# Designing a minibinder against an actinomycete flavin reductase-like protein

The target is a flavin reductase-like domain-containing protein from Actinomycetes.

Target sequence: MNGAAFRSLMSSFPSGVAVVTAVDPDGSPHGMTCTSLSSVTVDPPTLLVCLNVHSGTLAAAVAGGWFAVNLLADRARPIAELFAAPVPHRFRYVRWCPSPTAGVPWLAETVAAAECRVSRTVTAGDHEVVFGEVEAVSCTGGDPLLYGRRQFSAWPGPVSLTAEPVPVSRATEPVPLCRAAEPVAHRESA

Starting binder: GDGDANDPNFFISPDDWLEQLNDEDAKKIYERMKERLTEEIDTPEEIVALFKQIAKEVLEEKAQ

Predicted structure:
Amino acid sequence: MNGAAFRSLMSSFPSGVAVVTAVDPDGSPHGMTCTSLSSVTVDPPTLLVCLNVHSGTLAAAVAGGWFAVNLLADRARPIAELFAAPVPHRFRYVRWCPSPTAGVPWLAETVAAAECRVSRTVTAGDHEVVFGEVEAVSCTGGDPLLYGRRQFSAWPGPVSLTAEPVPVSRATEPVPLCRAAEPVAHRESA
Amino acid sequence: GDGDANDPNFFISPDDWLEQLNDEDAKKIYERMKERLTEEIDTPEEIVALFKQIAKEVLEEKAQ
Repeated sequence: MNGAAFRSLMSSFPSGVAVVTAVDPDGSPHGMTCTSLSSVTVDPPTLLVCLNVHSGTLAAAVAGGWFAVNLLADRARPIAELFAAPVPHRFRYVRWCPSPTAGVPWLAETVAAAECRVSRTVTAGDHEVVFGEVEAVSCTGGDPLLYGRRQFSAWPGPVSLTAEPVPVSRATEPVPLCRAAEPVAHRESA
Repeated sequence: GDGDANDPNFFISPDDWLEQLNDEDAKKIYERMKERLTEEIDTPEEIVALFKQIAKEVLEEKAQ
């Protein structure tokens, strides 16, 4: 499988967009845009992110033992792009405040942010899988920034449905089984 | 500083041509960003636009 095929696969799986942030031992903030976030378990509350092994953000998170995940609001696409590009002094151009326990950056243009203690890391090729136990959250609300189909987008609003009222009837009406799967592509795994 | 040249993530980009950038290109772009950022350029939108301009310049130079 080449890189283009893998990128095509992942583009079919829309996600939110995060900026992972940390502070290095000198007190300097670091951050990078990330979509490789997943929840792991609720007890203890644990998430993971995947960061490039050469990332200054990874180095800061590991050295300090803390990081934040900043779940971006739909209006924050430019911030997502800023933290994905090789730009100096990125934290001069965004509003942020220190998190409550470790002082890692919590960005203002978010629907939610979490402060995480690094609990373990796992090397996977050119990335580290970084597990974090969530110590504090801030939930602002609003609509999240999405990324998928190689595009940024906003959360869709309510749709107008042309649904006809369903006659009141027995709840036991048969539902046809969805049997005929669409034909599988010839390479096959569809 | 508050960032470094090794934190880019070109995987998250709607612009296919950005996939052509490698780590060496990112370092060149970073250094040129340092030279060309001015106090007039102070929003994320403006900075991203400058980045894309410089990235295109670097790619065009490679193609020659």

All structures and binding effects described here are computed predictions, not laboratory measurements.

## Asp2→Gln + Ile12→Phe + Glu19→Asp + Met33→Ser

With these swaps, the binder is predicted to bind about as before. In its first helix, Gln2 loses the backbone hydrogen bonds to target His89, Arg90 and Phe91. In the following loop, Phe12 trades isoleucine's packing against target Thr33, Cys34, Thr35, Tyr147 and Phe152 for a backbone bond to Tyr147. Asp19 in helix 2 keeps the salt bridge to target Arg150, and Ser33 in helix 3 still meets target Val87 and Pro88. The starting binder remains the working design.

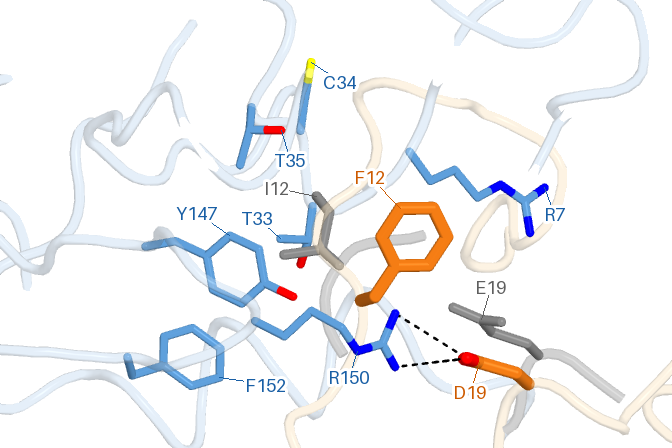
Ile12→Phe and Glu19→Asp, old side chains gray and new ones orange, with target Thr33, Tyr147, Arg150 and Phe152 in blue. Here and below, any dashes link polar atoms that lie close in one sampled model; the text goes by what most predictions agree on, which may be fewer bonds.

## Asp2→Gln + Phe11→Met + Asp15→Asn + Met33→Lys

This variant is expected to bind far less tightly than the working design. No reliable complex emerges, so its contacts are unknown. One possible cost is lysine's charge where Met33 lay against nonpolar target Val87 and Pro88.

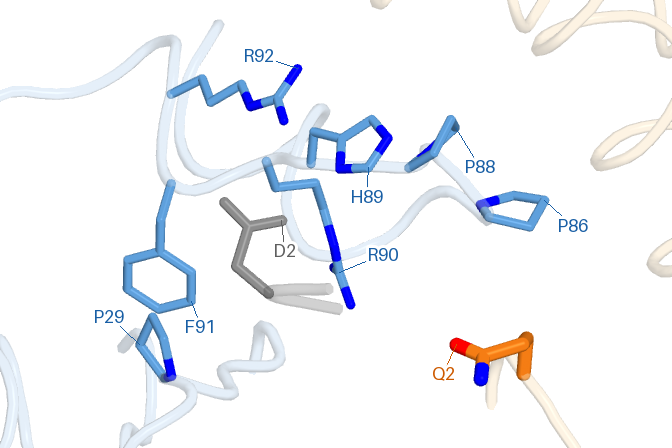
Asp2→Gln, overlaid on the earlier complex, near target His89, Arg90 and Phe91.

## Asn6→Gln + Asn9→Tyr + Phe10→Met + Val48→Glu

Under this variant, the predicted interaction is strongly disfavoured, and the binder's placement is uncertain. Loop residue Asn9 had hydrogen-bonded to target Thr33 and Ala84, where tyrosine may be too bulky. Glu48 in helix 4 could also repel target Glu81, which the valine touched.

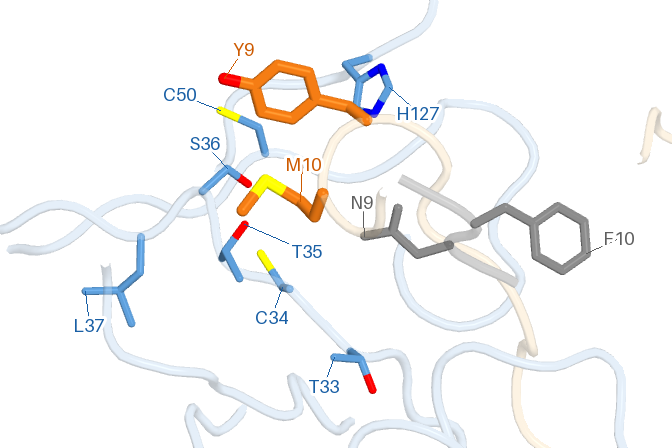
Phe10→Met and Asn9→Tyr, overlaid on the earlier complex, near target Thr33, Cys34 and Thr35.

## Phe11→Gly + Ile47→Val

With this pair, the binder is predicted to bind more avidly. Loop residue 11 gives up packing against target Arg7 and Met10 and forms a backbone hydrogen bond to target Tyr147, perhaps helped by glycine's flexibility. The smaller Val47 in helix 4 still reaches target Leu82, Val87 and Tyr93. Neither swap is tested alone, and both enter the working design.

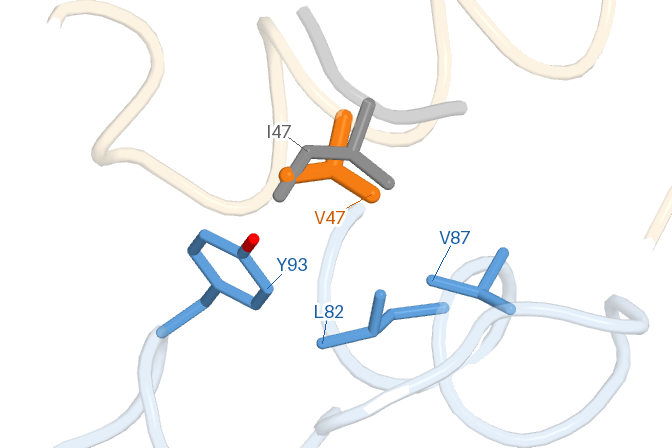
Ile47→Val beside target Leu82, Val87 and Tyr93.

## Asp2→Gln + Pro8→Glu + Phe10→Tyr + Phe51→Met

The variant should, by prediction, bind about as well as the working design. Binder positions 2, 8 and 10 only graze the target in the updated design, so there may be little to lose. Gln2 now meets target His30. Met51 in helix 4 preserves the nonpolar contact with target Ala85 and Pro86 and adds Val87. These swaps are not kept.

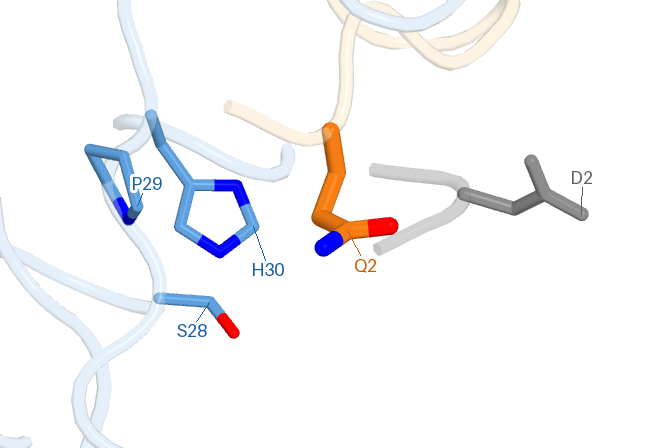
Asp2→Gln near target Ser28, Pro29 and His30, with the old binder overlaid on the new complex.

## Pro8→Ala + Lys56→Arg

Under these swaps, the modelled interaction is essentially unaffected. Loop residue Ala8 settles against target Ala85 and Pro86, whereas proline only brushed Ala84. Position 56 in helix 4 has no lasting target contact either way. Added contact need not bring an advantage, and the working design stands.

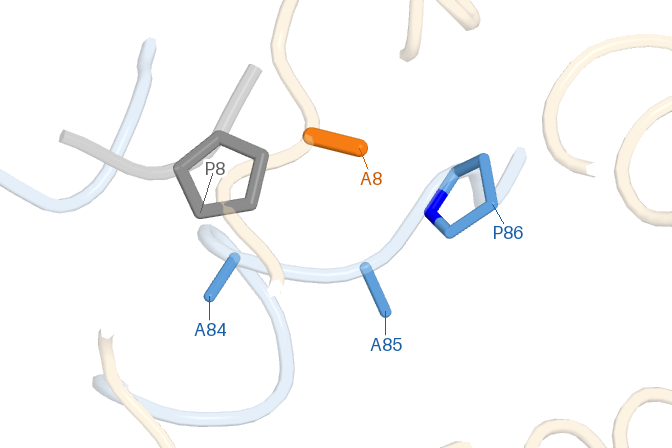
Pro8→Ala near target Ala84, Ala85 and Pro86, with the old binder overlaid on the new complex.

## Asn9→Ile + Tyr30→Trp + Lys34→Leu + Phe51→Val

With these changes, the binder is expected to bind much as before, although it shifts position. Ile9 finds target Phe6 and Arg7, while Gly11 loses its bond to target Tyr147. Trp30, Leu34 and Val51 together still cover target Ala85 through Pro88, suggesting that this stretch accepts various hydrophobic partners. Nothing is carried forward.

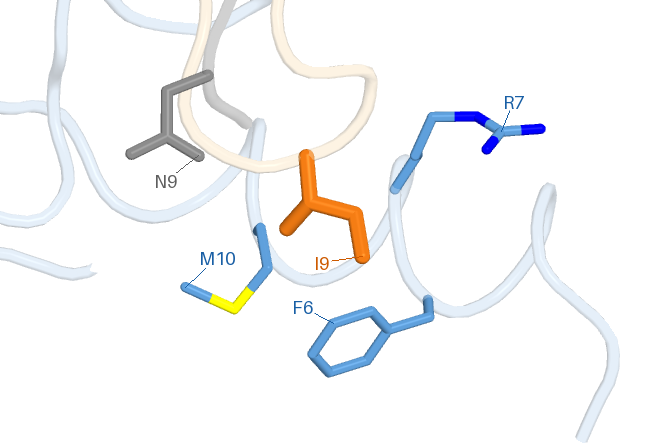
Asn9→Ile near target Phe6, Arg7 and Met10, with the old binder overlaid on the new complex.

## Asp7→Ser + Tyr30→Phe + Val47→Trp + Val48→Ile

This variant is predicted to bind far less tightly, with no dependable binding arrangement. Tryptophan may overfill the space Val47 occupies among target Leu82, Val87 and Tyr93. Replacing Asp7 in helix 1, which lay against target Met32 and Ser55, could also contribute.

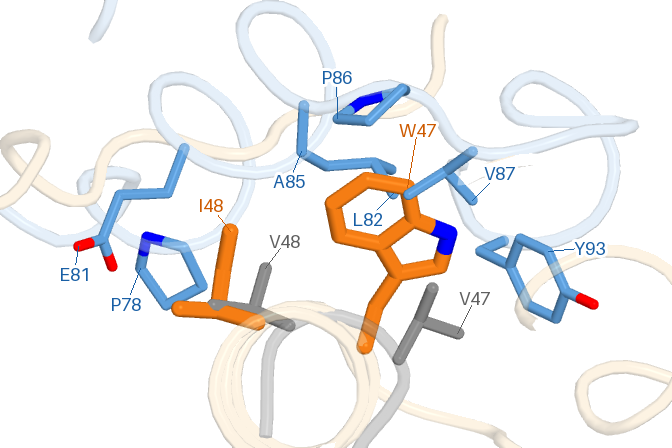
Val47→Trp and Val48→Ile, overlaid on the earlier complex, near target Glu81, Leu82, Val87 and Tyr93.

## Asp4→Glu + Pro14→Gly

Under this pair, the computed interaction is about unchanged. Glu4 in helix 1 loses aspartate's salt bridge to target Arg90, and loop residue Gly14 gives up proline's packing against target Phe152. Neither contact appears essential, but the pair is not adopted.

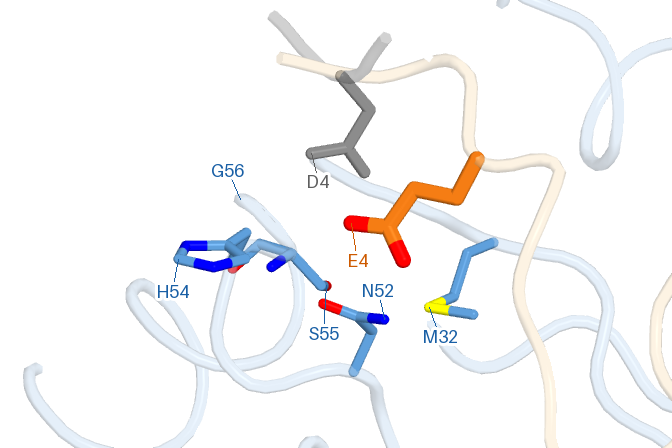
Asp4→Glu near target Met32, His54 and Ser55, with the old binder overlaid on the new complex.

## Pro8→Val + Gly11→Glu + Pro14→Gly + Val47→Ile

With these swaps, predicted binding again stays about level. Val8 rests on target Ala85 and Pro86, and Ile47 keeps valine's partners. Glu11 adds a salt bridge to target Arg7 and retains the backbone bond to Tyr147, so that bond does not require glycine. The working design is unchanged.

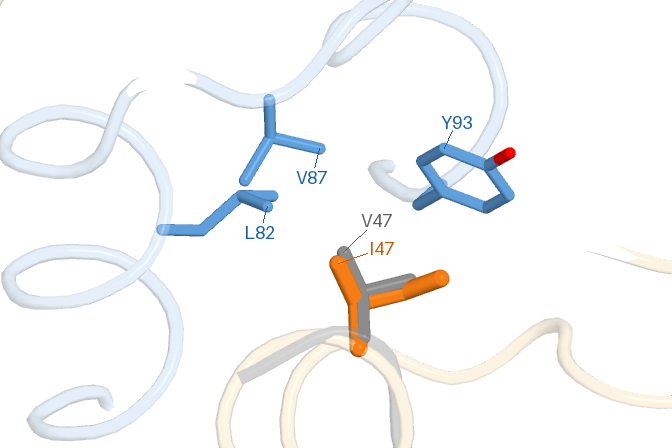
Val47→Ile beside target Leu82, Val87 and Tyr93.

## Asp4→Glu + Pro8→Ala + Pro14→Gly + Asp16→Pro

This variant is expected to bind more tightly than the working design. Glu4 now lies against target Pro88 and hydrogen-bonds to the His89 backbone, while binder Asp7 takes over the salt bridge to target Arg90. Ala8 contacts target Ala85 and Pro86, and Gly14 sits only loosely near Phe152.

Pro16 gives up a salt bridge to target Arg150, but proline often suits the start of a helix and may steady helix 2. The other swaps have all appeared in neutral variants, yet the gain could depend on the combination. All four join the working design.

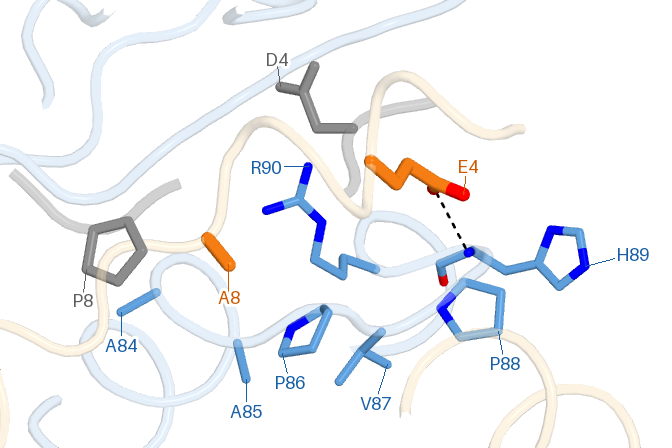
Asp4→Glu and Pro8→Ala beside target Ala85, Pro86, Pro88, His89 and Arg90.

## Asp15→Thr + Glu39→Arg

Under these loop swaps, the predicted interaction is disfavoured. Asp15 sat near the like-charged target Glu81 but also formed a salt bridge with target Arg77. Threonine removes both, and the attraction may have mattered more. Arg39 also brings positive charge to the edge of target Arg92.

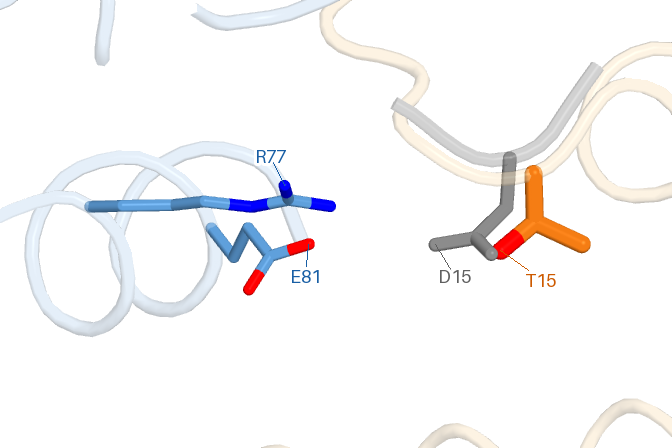
Asp15→Thr beside target Arg77 and Glu81.

## Ser13→Lys + Glu19→Lys + Tyr30→Ser + Leu37→Glu

With these changes, the binder is predicted to bind far less avidly, and it shifts position. Lys19 turns the salt bridge with target Arg150 into a likely repulsion, and Lys13 loses the backbone bond to target Tyr147. Ser30 and Glu37 surrender hydrophobic packing along target Pro86 to Pro88, which Glu37's new hydrogen bond to target Tyr93 apparently cannot repay.

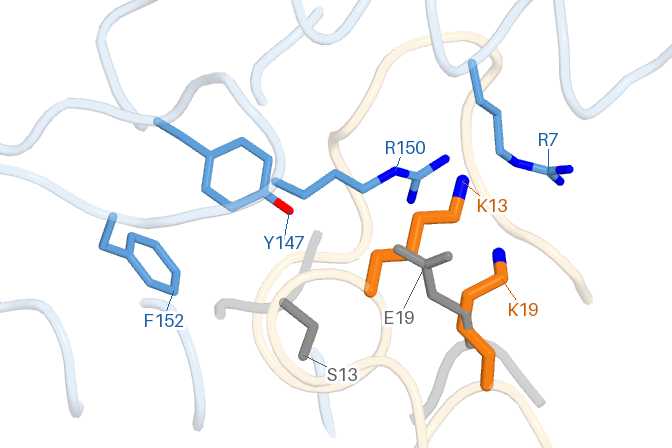
Ser13→Lys and Glu19→Lys beside target Tyr147 and Arg150.

## Glu19→Ala + Ala26→Ile + Lys34→Trp + Val47→Ile

This variant is expected to bind far less tightly. Ala19 cannot pair with target Arg150, Trp34 in helix 3 leaves target Pro88, and Ile47 loses target Leu82. The binder moves, and Glu4 loses its contacts. Isoleucine fitted at position 47 earlier, so the other swaps are likelier causes.

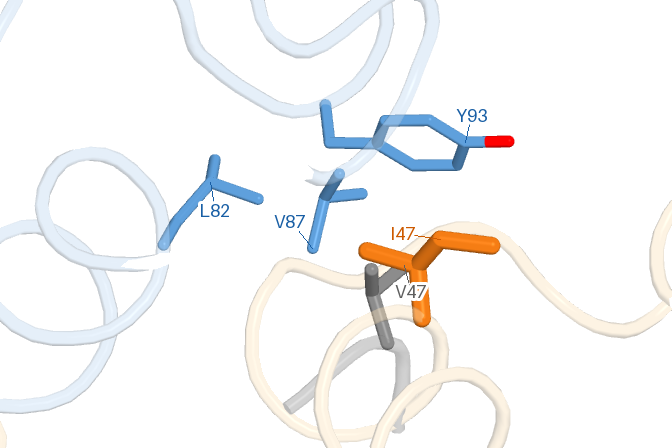
Val47→Ile beside target Leu82, Val87 and Tyr93.

## Ile12→Phe + Asp42→Met

Under this pair, the modelled interaction is disfavoured. Phe12 keeps most of isoleucine's partners but loses target Cys34, perhaps because a flat ring fits less closely. Loop residue Met42 gains contact with target Tyr93 as binder Pro44 loses it, which looks more like an exchange than a gain.

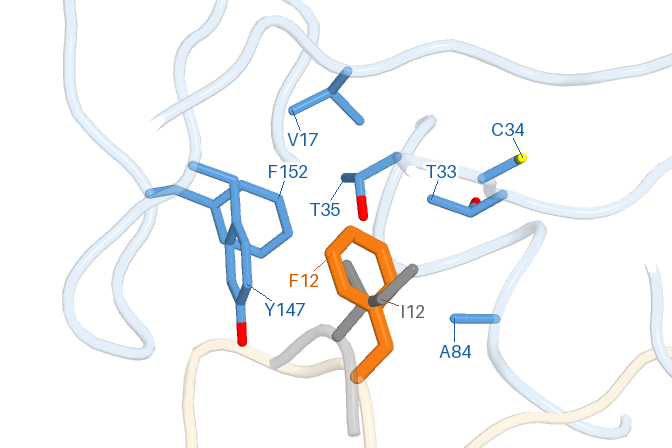
Ile12→Phe among target Thr33, Cys34, Thr35, Tyr147 and Phe152.

## Glu45→Tyr + Lys52→Arg

With these helix 4 swaps, the binder is predicted to bind less avidly. Tyr45 only skims target Pro78, which glutamate packed against. Arg52, like lysine, pairs with target Glu81 near the like-charged Arg77. These modest changes do not clearly explain the decline.

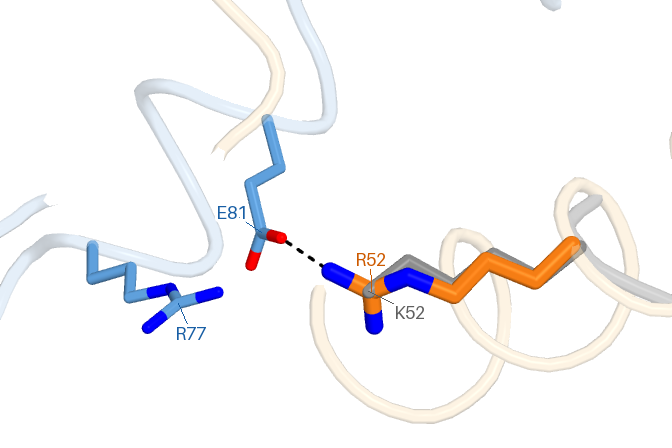
Lys52→Arg beside target Arg77 and Glu81.

## Ile12→Phe + Ala26→Leu + Tyr30→Phe + Pro44→Val

This variant is expected to bind less tightly. Phe12 again misses target Cys34, though it gains Ala84 and a backbone bond to Tyr147. Leu26 and Phe30 keep their partners, and Val44 trades target Tyr93 for Ile79 and Leu82. The cost may lie in helix 1, where Glu4 loses target Pro88 and His89, and Asp7 its bond to target Ser55.

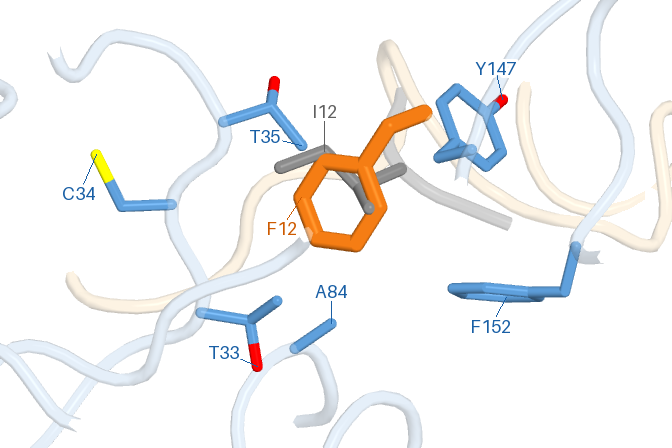
Ile12→Phe among target Thr33, Cys34, Ala84, Tyr147 and Phe152.

## Phe10→Tyr + Glu39→Lys + Asp42→Pro + Phe51→Leu

Under this variant, the predicted interaction is strongly disfavoured. Leu51 loses target Pro86, which methionine and valine both retained. Pro42 meets target Tyr93 while Pro44 loses it, and Glu4 slips off target Pro88. Such small changes only partly account for so large a drop.

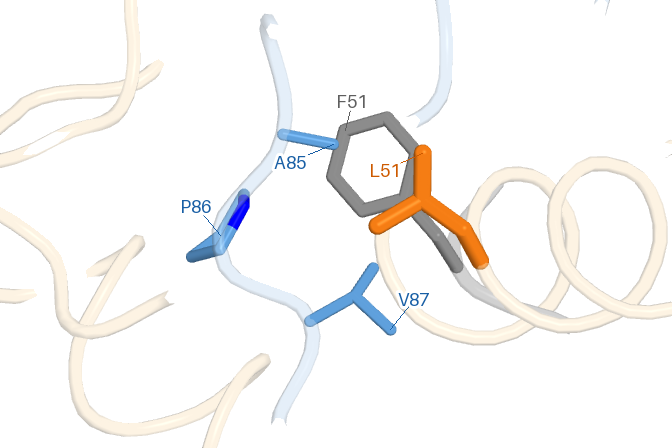
Phe51→Leu beside target Ala85, Pro86 and Val87.

## The resulting design

The best design carries Asp4→Glu + Pro8→Ala + Phe11→Gly + Pro14→Gly + Asp16→Pro + Ile47→Val. It is predicted to bind far better than the starting binder, with a confidently modelled interface.

Final binder: GDGEANDANFGISGDPWLEQLNDEDAKKIYERMKERLTEEIDTPEEVVALFKQIAKEVLEEKAQ

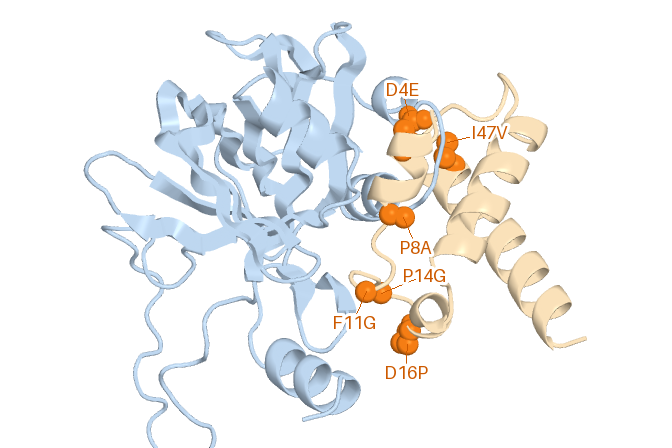
The final complex, target pale blue and binder pale orange, with side chains that differ from the start as orange spheres.

## What this target wants from a binder

The predictions favour nonpolar cover over target Ala85 through Pro88, supplied by binder Ala8, Phe10, Tyr30, Met33, Leu37 and Phe51. Nearby, modest branched side chains at binder positions 47 and 48 suit target Leu82. In the binder's first loop, isoleucine at 12 fits among target Thr33 to Thr35, Tyr147 and Phe152, while the backbones of residues 11 and 13 bond to Tyr147.

They also favour acidic binder residues facing the target's arginines: Asp7 with Arg90, Asp15 with Arg77, and an acid at 19 with Arg150. Asp7 additionally hydrogen-bonds to target Ser55 through Thr57, and Glu4 to the target's His89 backbone.

Because every variant combines swaps, the cautions are inferences. The predictions argue against removing those acids, putting tryptophan at 47, or introducing charge at 33, 37 or 48. Phenylalanine at 12 never accompanies an improvement.